# Shaping a minibinder against a CheW-like domain

The target is a bacterial CheW-like domain-containing protein.

Target sequence: MKPERNNNFQYITFRLARNLMGVDILDIREIIPCTRVTRIHLAPGFVMGLMNLRGRILTILDIAVLMGLEKQGKNSHSHIIVFKNTNVGFAVDQIGDLFDTGREKIESIPVNIDPRIQKYSDTIINLPDGVIMILNAGKIIACIRTEARALKEDL

Starting binder, 83 residues: SKELKELMEKYAEEFGKIAVELIMLFDKEASLEKKLESFKKTMIEAMAEMIKEEMPNVDEEEMEKELEKLAEEVKEELKKELQ

Predicted starting complex, target first:
Amino acid sequence: MKPERNNNFQYITFRLARNLMGVDILDIREIIPCTRVTRIHLAPGFVMGLMNLRGRILTILDIAVLMGLEKQGKNSHSHIIVFKNTNVGFAVDQIGDLFDTGREKIESIPVNIDPRIQKYSDTIINLPDGVIMILNAGKIIACIRTEARALKEDL
Amino acid sequence: SKELKELMEKYAEEFGKIAVELIMLFDKEASLEKKLESFKKTMIEAMAEMIKEEMPNVDEEEMEKELEKLAEEVKEELKKELQ
Repeated sequence: MKPERNNNFQYITFRLARNLMGVDILDIREIIPCTRVTRIHLAPGFVMGLMNLRGRILTILDIAVLMGLEKQGKNSHSHIIVFKNTNVGFAVDQIGDLFDTGREKIESIPVNIDPRIQKYSDTIINLPDGVIMILNAGKIIACIRTEARALKEDL
Repeated sequence: SKELKELMEKYAEEFGKIAVELIMLFDKEASLEKKLESFKKTMIEAMAEMIKEEMPNVDEEEMEKELEKLAEEVKEELKKELQ
């Protein structure tokens, strides 16, 4: 029997370039192989393109590029993390393990971190041999919506 | 064909759900008209691939003609919404 600690906080971990990241498992609709993505001509480098998931059109973001991390080639991405309540997916380099932790291991992200990363991450988990940076998928997606709303106001 | 038009309408609806967010992600220095034209081109290319996967024997000339017409309509709708 596995007692008391398994139900605190759960994250799916993944790699973006050399960085270990995590997202709350409760935000994930599904994780799929990164296979076919249709390129978009005038799109910024962090927009990989469009993917058809059973008739739904997803916009696939290269999150490593968005956050200014070292970019790999197209074929370096192994999976897409698809989130609930959105048509956005995050391309990641490698899916890691489910990570369970207690609240005591979750710390606020340091204030001196690159603003681009700090914009999308509120917390970290310190490990003896590294750190897991917890991304807030809602903030990333909301930033996209904020840019769309601001453009409408300027028009 | 009837099957082609039904499939195109389904995918156009899905493209409508992502259009504004995607256009806002384009190069901010590009004009709205250039962004809309790039979206239209992307929509045609992606939908053509999706349709050929479901209807391998589709008349490609008919498909391309209908996609151009539909994508232009979507582009004009988006232009009104974003202006």

Every structure and binding outcome here comes from prediction rather than measurement.

## Round 1

Checked in silico, Leu32→Ile/Lys35→Tyr looks like a downgrade from the starting design, which remains the template. Both positions lie in the binder's second helix and originally only graze the target. Ile32 loses touch, while Tyr35 settles against target Ile40, Leu42 and Ala43. Meanwhile, binder Phe26 loses Ile40 and Leu42, and binder Glu49 loses its hydrogen bond to target Thr38. The new ring may simply compete for an occupied surface.

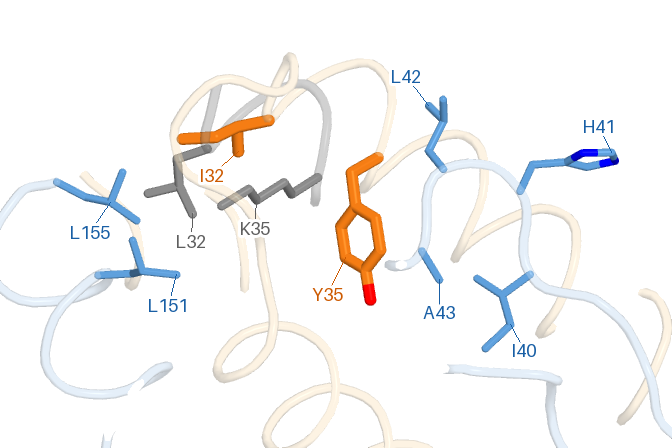
Lys35→Tyr/Leu32→Ile near target Ile40, Leu42, Ala43 and Leu155, with old side chains gray, new ones orange and target residues blue. Throughout, dashed lines are the polar contacts of just the one model drawn; a bond that most other predictions lack is treated as absent in the text.

## Round 2

As long as Glu14→Tyr/Lys35→Ala is included, the binder is predicted to fall far short of the template. Glu14, in the first helix, had brushed target Gly55, Arg56 and Ile57, and Lys35 had brushed target Leu151. The variant finds no reliable placement, so contacts cannot show which swap is responsible.

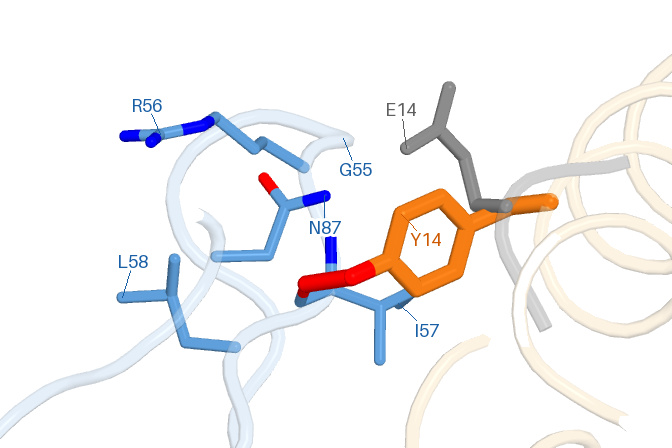
Glu14→Tyr beside target Gly55, Arg56 and Ile57.

## Round 3

With Phe26→Met/Leu70→Ile, the binder likely ranks far above the template, and both swaps carry forward. Phe26, in the loop after the first helix, had covered target Ile40, Leu42 and Ala43; methionine keeps only Leu42. Binder Ile18 also loses target Leu50. However, Ser38 and Thr42 of the second helix now hydrogen-bond to the backbone of target His41. A slimmer, flexible side chain may let that helix seat better. Position 70, in the third helix, stays clear of the target, although an indirect contribution is possible.

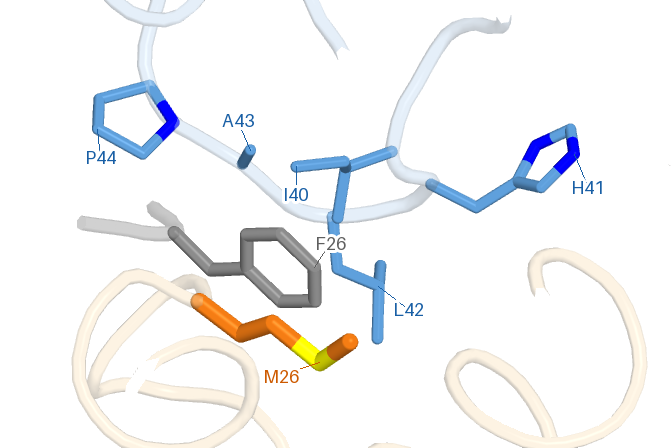
Phe26→Met beside the target loop from Ile40 to Pro44.

## Round 4

In silico, Met24→Leu/Leu25→Ala/Ser38→Val looks like an upgrade and becomes the template. At the end of the first helix, Leu24 gives up methionine's contact with target Arg149. Leu25 had skimmed a broad patch, whereas alanine rests on target Pro44. Val38 sacrifices serine's hydrogen bond but still lies against target His41 and Leu42, suiting their ring and hydrocarbon surfaces. Binder Ile18 regains target Leu50 and binder Glu45 reaches target Thr38, though some other contacts lapse. A snugger nonpolar fit is plausible, but the swaps cannot be credited separately.

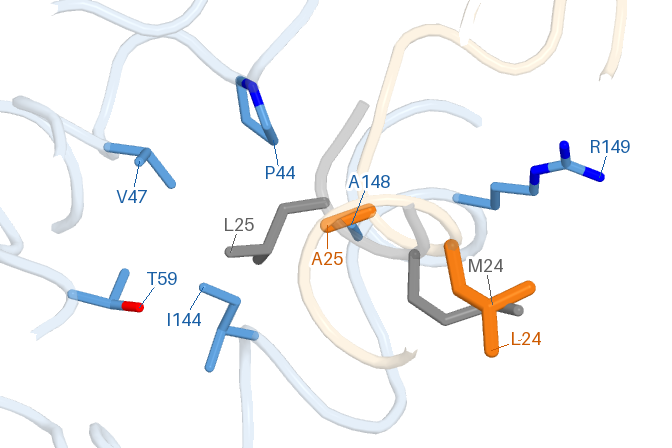
Leu25→Ala/Met24→Leu near target Pro44, Val47, Ile144 and Arg149.

## Round 5

Carrying Glu21→Asn/Lys34→Met/Glu45→Ala, the binder is expected to underperform the template. Glu21, in the first helix, had formed a salt bridge with target Arg145, which short, neutral asparagine merely grazes. In the second helix, Met34 loosens lysine's contact with target Leu42, and Ala45 no longer reaches target Thr38. Any of these losses could account for the decline.

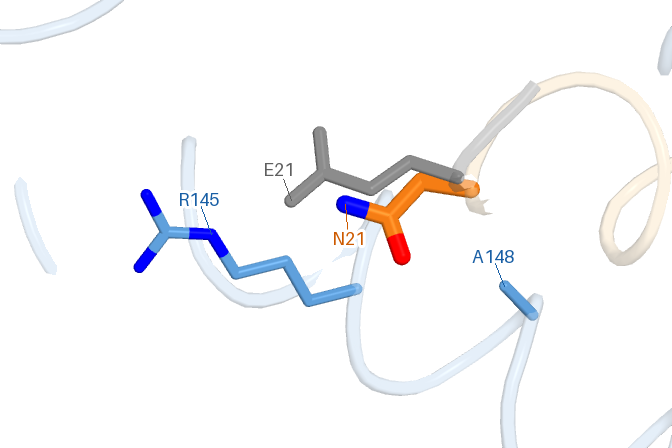
Glu21→Asn opposite target Arg145 and Ala148.

## Round 6

With Lys17→Arg/Met26→Ser/Ala46→Pro, the binder likely ranks far below the template. The original residues had met target Asn87 (lightly), Leu42 and Thr38, respectively. No dependable complex emerges, leaving only general chemistry as a guide: serine removes a hydrophobic side chain from the binder's loop, and proline lacks the backbone hydrogen needed to continue the second helix.

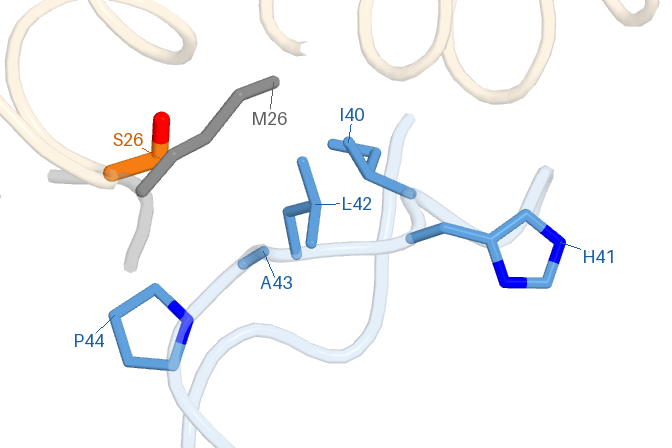
Met26→Ser near target Ile40, Leu42 and Pro44, with the variant laid onto the earlier design's pose.

## Round 7

Checked computationally, Ser31→Asp/Lys34→Glu/Ala46→Tyr looks like a large downgrade. Loop position 31 stays off the target, and Glu34 retains target Leu42. Tyr46 extends beyond alanine's partner, target Thr38, to Leu50, Asn52 and Ile57, hydrogen-bonding to Asn52. Yet binder Ile18, Ala25 and Met50 lose target Asn87, Pro44 and Ile57, respectively. The ring may wedge the interface apart, although the added negative charges could also contribute.

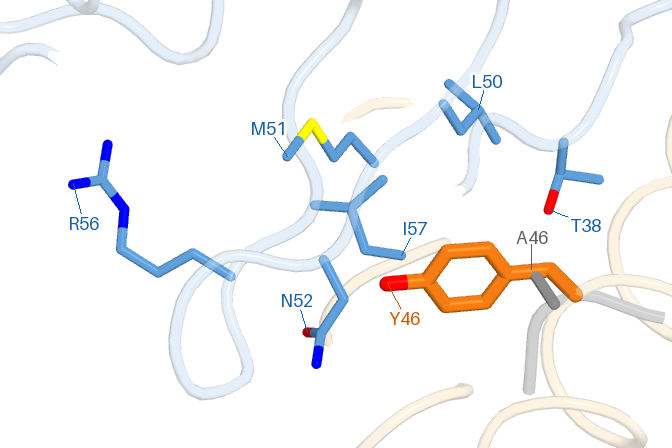
Ala46→Tyr among target Thr38, Leu50, Asn52 and Ile57.

## Round 8

With Glu29→Trp/Lys34→Asp/Val38→Ala included, the binder is predicted to trail the template. Trp29, at a loop position previously clear of the target, only brushes its Leu151. Asp34 slackens the contact with target Leu42, while Ala38 keeps both His41 and Leu42 with less hydrocarbon to offer. The second helix gains contacts with target Ile40 and His41, but binder Ala25 loses target Pro44 and binder Glu45 loses Thr38. Thinner coverage of Leu42 may be part of the cost.

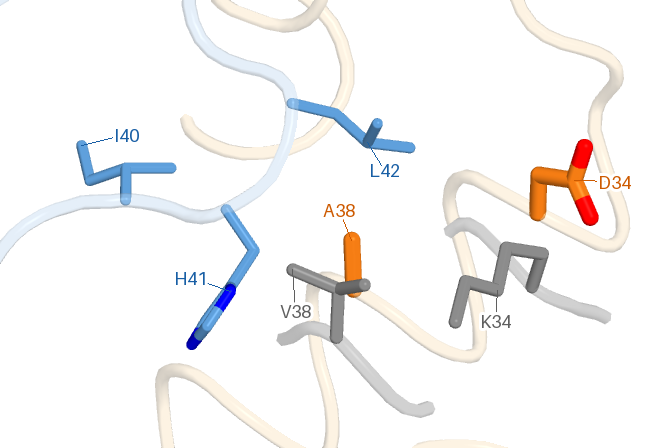
Val38→Ala/Lys34→Asp facing target Ile40, His41 and Leu42.

## Round 9

With Ile18→Asn/Ala25→Trp, the binder likely ranks well below the template, a large drop. Ile18, in the first helix, had nestled against target Leu50, Ile57 and Asn87. Asparagine trades that packing for hydrogen bonds to Asn87 and the Ile57 backbone, which may poorly repay the cost of shedding water. Trp25 spreads from target Pro44 to Val47, Ile144 and Ala148, but its bulk may strain the fit.

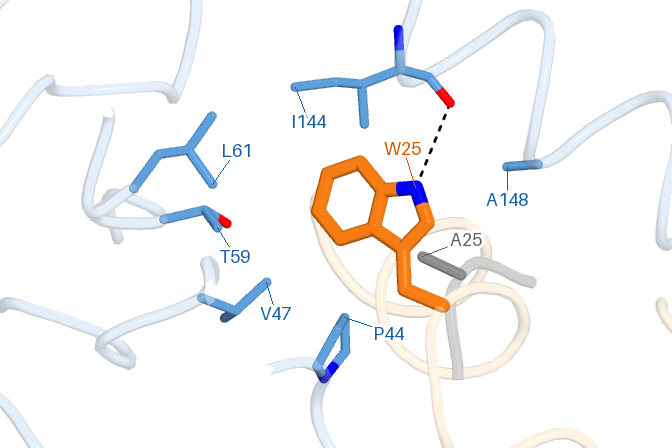
Ala25→Trp beside target Pro44, Val47, Ile144 and Ala148.

## Round 10

In silico, Ile18→Val/Asp27→Ile looks like a downgrade. Valine, a carbon shorter than isoleucine, keeps target Ile57 and Asn87 but misses Leu50. In the binder's loop, Ile27 preserves the backbone-to-backbone hydrogen bond with target Leu42 and adds packing against it. The shortened reach at position 18 is the more evident suspect.

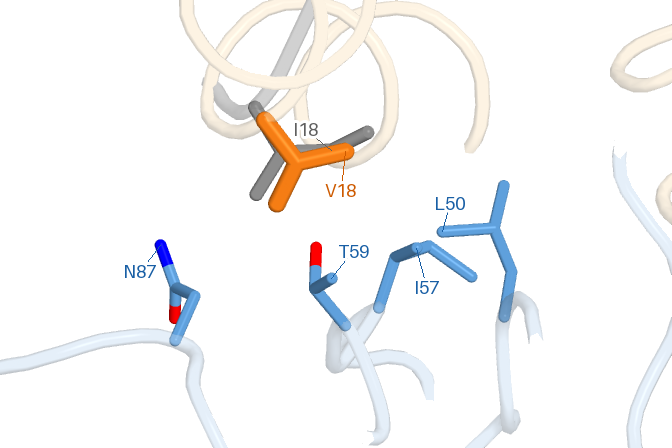
Ile18→Val facing target Leu50, Ile57 and Asn87.

## Round 11

As long as Glu14→Lys/Lys28→Gln is present, the binder is expected to underperform the template. Glu14 had lain against target Arg56; lysine instead hydrogen-bonds to the backbone of Gly55, perhaps avoiding the like charge. Loop residue 28, previously free, now skims target Leu151 and Leu155. Despite gains elsewhere, binder Ile18 loses target Ile57 and Asn87, suggesting a shift in the first helix.

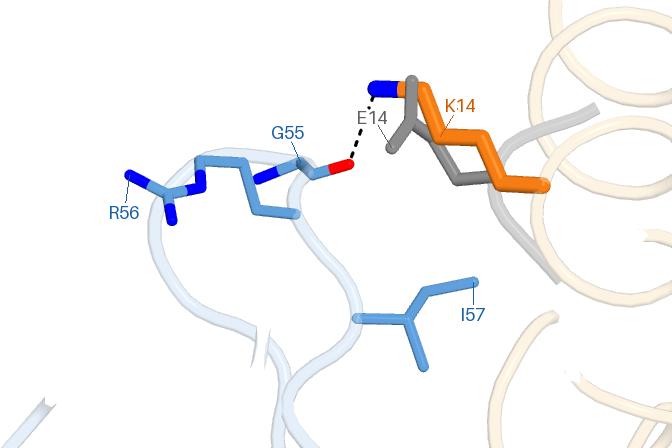
Glu14→Lys beside target Gly55, Arg56 and Ile57.

## Round 12

With Tyr11→Asp/Phe15→Met/Glu45→Asn, the binder likely ranks far beneath the template. In the first helix, Tyr11 had grazed target Gly55 and Phe15 had covered Leu50 and Ile57; Glu45 had met target Thr38. The variant's position is too uncertain to read contacts from. Removing both aromatic rings plausibly undermines the hydrophobic cover over the target's strands.

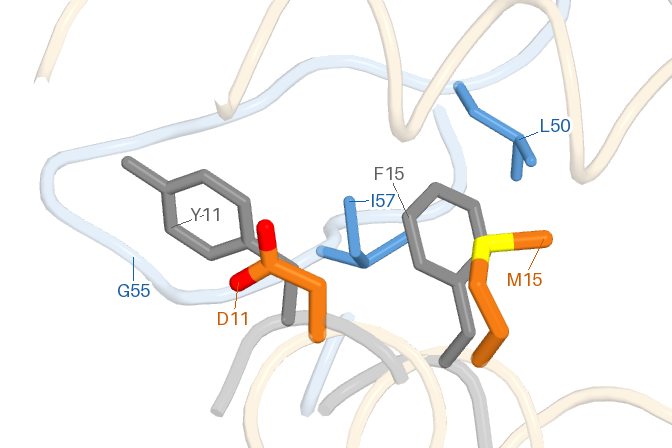
Phe15→Met/Tyr11→Asp near target Leu50, Gly55 and Ile57.

## Round 13

Checked in silico, Ala25→Phe/Lys28→Arg looks like a step down. Phe25 leaves target Pro44 for Val47 and Ile144, Arg28 newly reaches target Leu151, and binder Leu24 picks up target Lys152. These added contacts do not explain the decline. Together with round 9, however, the result suggests that position 25 is better kept small.

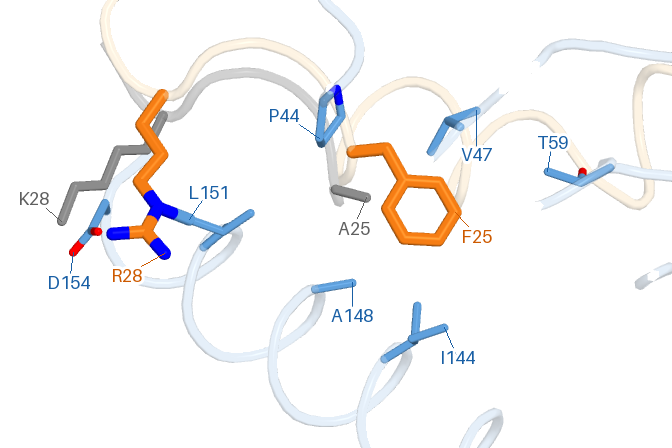
Ala25→Phe/Lys28→Arg near target Pro44, Val47, Ile144 and Leu151.

## Round 14

Carrying Ile18→Met/Lys28→Asn, the binder is predicted to fall far behind the template. Met18 retains target Leu50 and Ile57 but loses Asn87, while Asn28 makes glancing contact with target Leu151. Binder Tyr11 gains target Gly55, and binder Glu53 hydrogen-bonds to target Asn52. Such modest changes hardly explain the size of the drop, though isoleucine's branched shape may matter as much as its hydrophobicity.

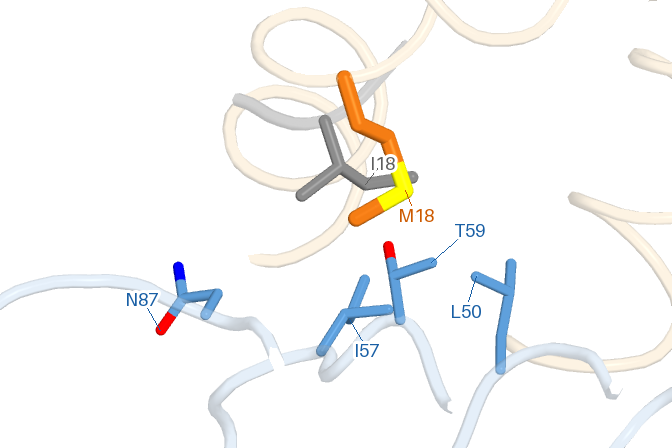
Ile18→Met against target Leu50, Ile57 and Asn87.

## Round 15

With Asp27→Lys/Ala46→Leu, the binder likely ranks above the template and takes its place. Lys27 keeps the backbone hydrogen bond to target Leu42 and adds packing against it. Leu46 retains target Thr38 and extends to hydrophobic Leu50, while binder Tyr11 settles on target Gly55. Leucine may fill spare room without tyrosine's bulk. Ile27 made the same Leu42 contacts in a variant that fared worse, so those alone do not guarantee a gain.

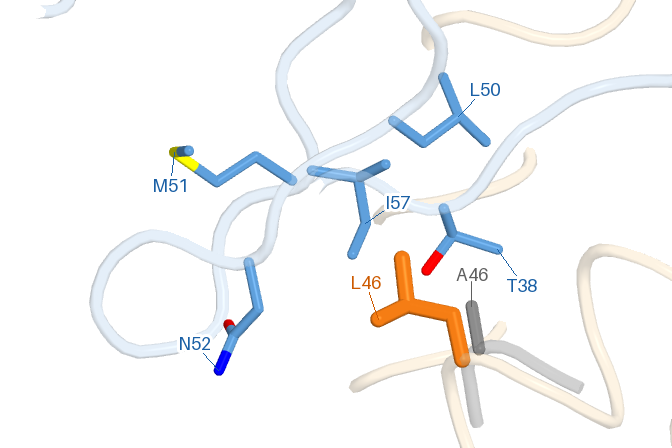
Ala46→Leu near target Thr38, Leu50 and Asn52.

## Round 16

In silico, Glu14→Gln/Glu49→Tyr looks like a wash, and the template stands. Gln14 leaves target Arg56 to lie against Ile57 and hydrogen-bond to the Gly55 and Ile57 backbones. In the second helix, Tyr49 replaces a salt bridge to target Arg36 with packing against it. Gains and losses may cancel. Binder Ile18 again loses target Ile57 and Asn87, so that loss alone probably does not explain round 11.

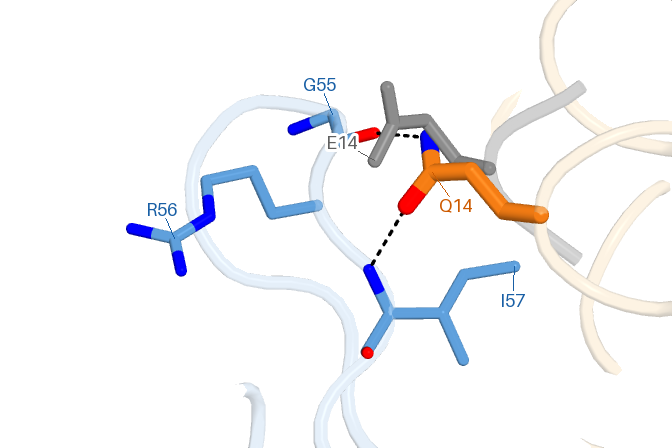
Glu14→Gln alongside target Gly55, Arg56 and Ile57.

## Round 17

With Val38→Thr/Leu46→Phe included, the binder is expected to underperform the template. Binder Thr38 keeps target His41 and Leu42 but replaces a methyl with a polar hydroxyl. Phe46 reaches beyond target Thr38 and Leu50 to Met51, Asn52 and Ile57. Binder Glu14 moves from target Arg56 to Ile57, while Tyr11 and Glu21 lose target Gly55 and Ile144, respectively. As in round 7, a ring at position 46 may displace the first helix.

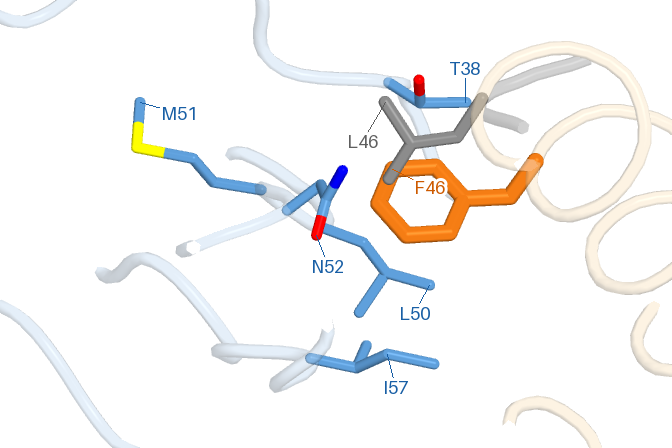
Leu46→Phe among target Thr38, Leu50, Met51, Asn52 and Ile57.

## What the target asks of a binder

The best design is the round 15 template, carrying Met24→Leu/Leu25→Ala/Phe26→Met/Asp27→Lys/Ser38→Val/Ala46→Leu/Leu70→Ile. Its interface is confidently modelled, and it is predicted to bind far better than the starting design.

Final sequence: SKELKELMEKYAEEFGKIAVELILAMKKEASLEKKLEVFKKTMIELMAEMIKEEMPNVDEEEMEKELEKIAEEVKEELKKELQ

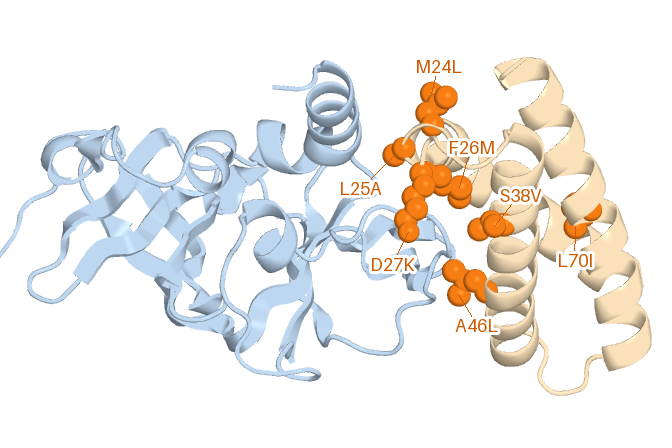
The final complex, with the target pale blue, the binder pale orange and side chains that differ from the start as orange spheres.

Because the swaps come in groups, the preferences at individual positions remain inferences. The predictions favor well-fitted hydrophobic cover over target Leu50 and Ile57: aromatic Phe15, branched Ile18 and medium-sized Leu46 on the binder, flanked by Tyr11 and Met50.

Along the target loop from Ile40 to Pro44, they favor Leu22 against Ile40, small Ala25 against Pro44, and flexible Met26 and nonpolar Val38 against Leu42. The long binder side chains Lys27 and Lys34 also cover Leu42, and residue 27 supplies a backbone hydrogen bond.

Acidic binder residues suit the target's arginines, with Glu21 pairing with Arg145, Glu45 and Glu49 with Arg36, and Glu14 lying against Arg56. Glutamine at 14 and tyrosine at 49 appear tolerated together.

The predictions argue against aromatic rings at binder positions 25, 35 and 46, proline in the second helix, and replacing Ile18 or Lys34. Reaching for target Leu151 from the binder's loop brings no predicted benefit. Throughout, side chains that fit alongside their neighbors fare better than those that merely touch more of the target.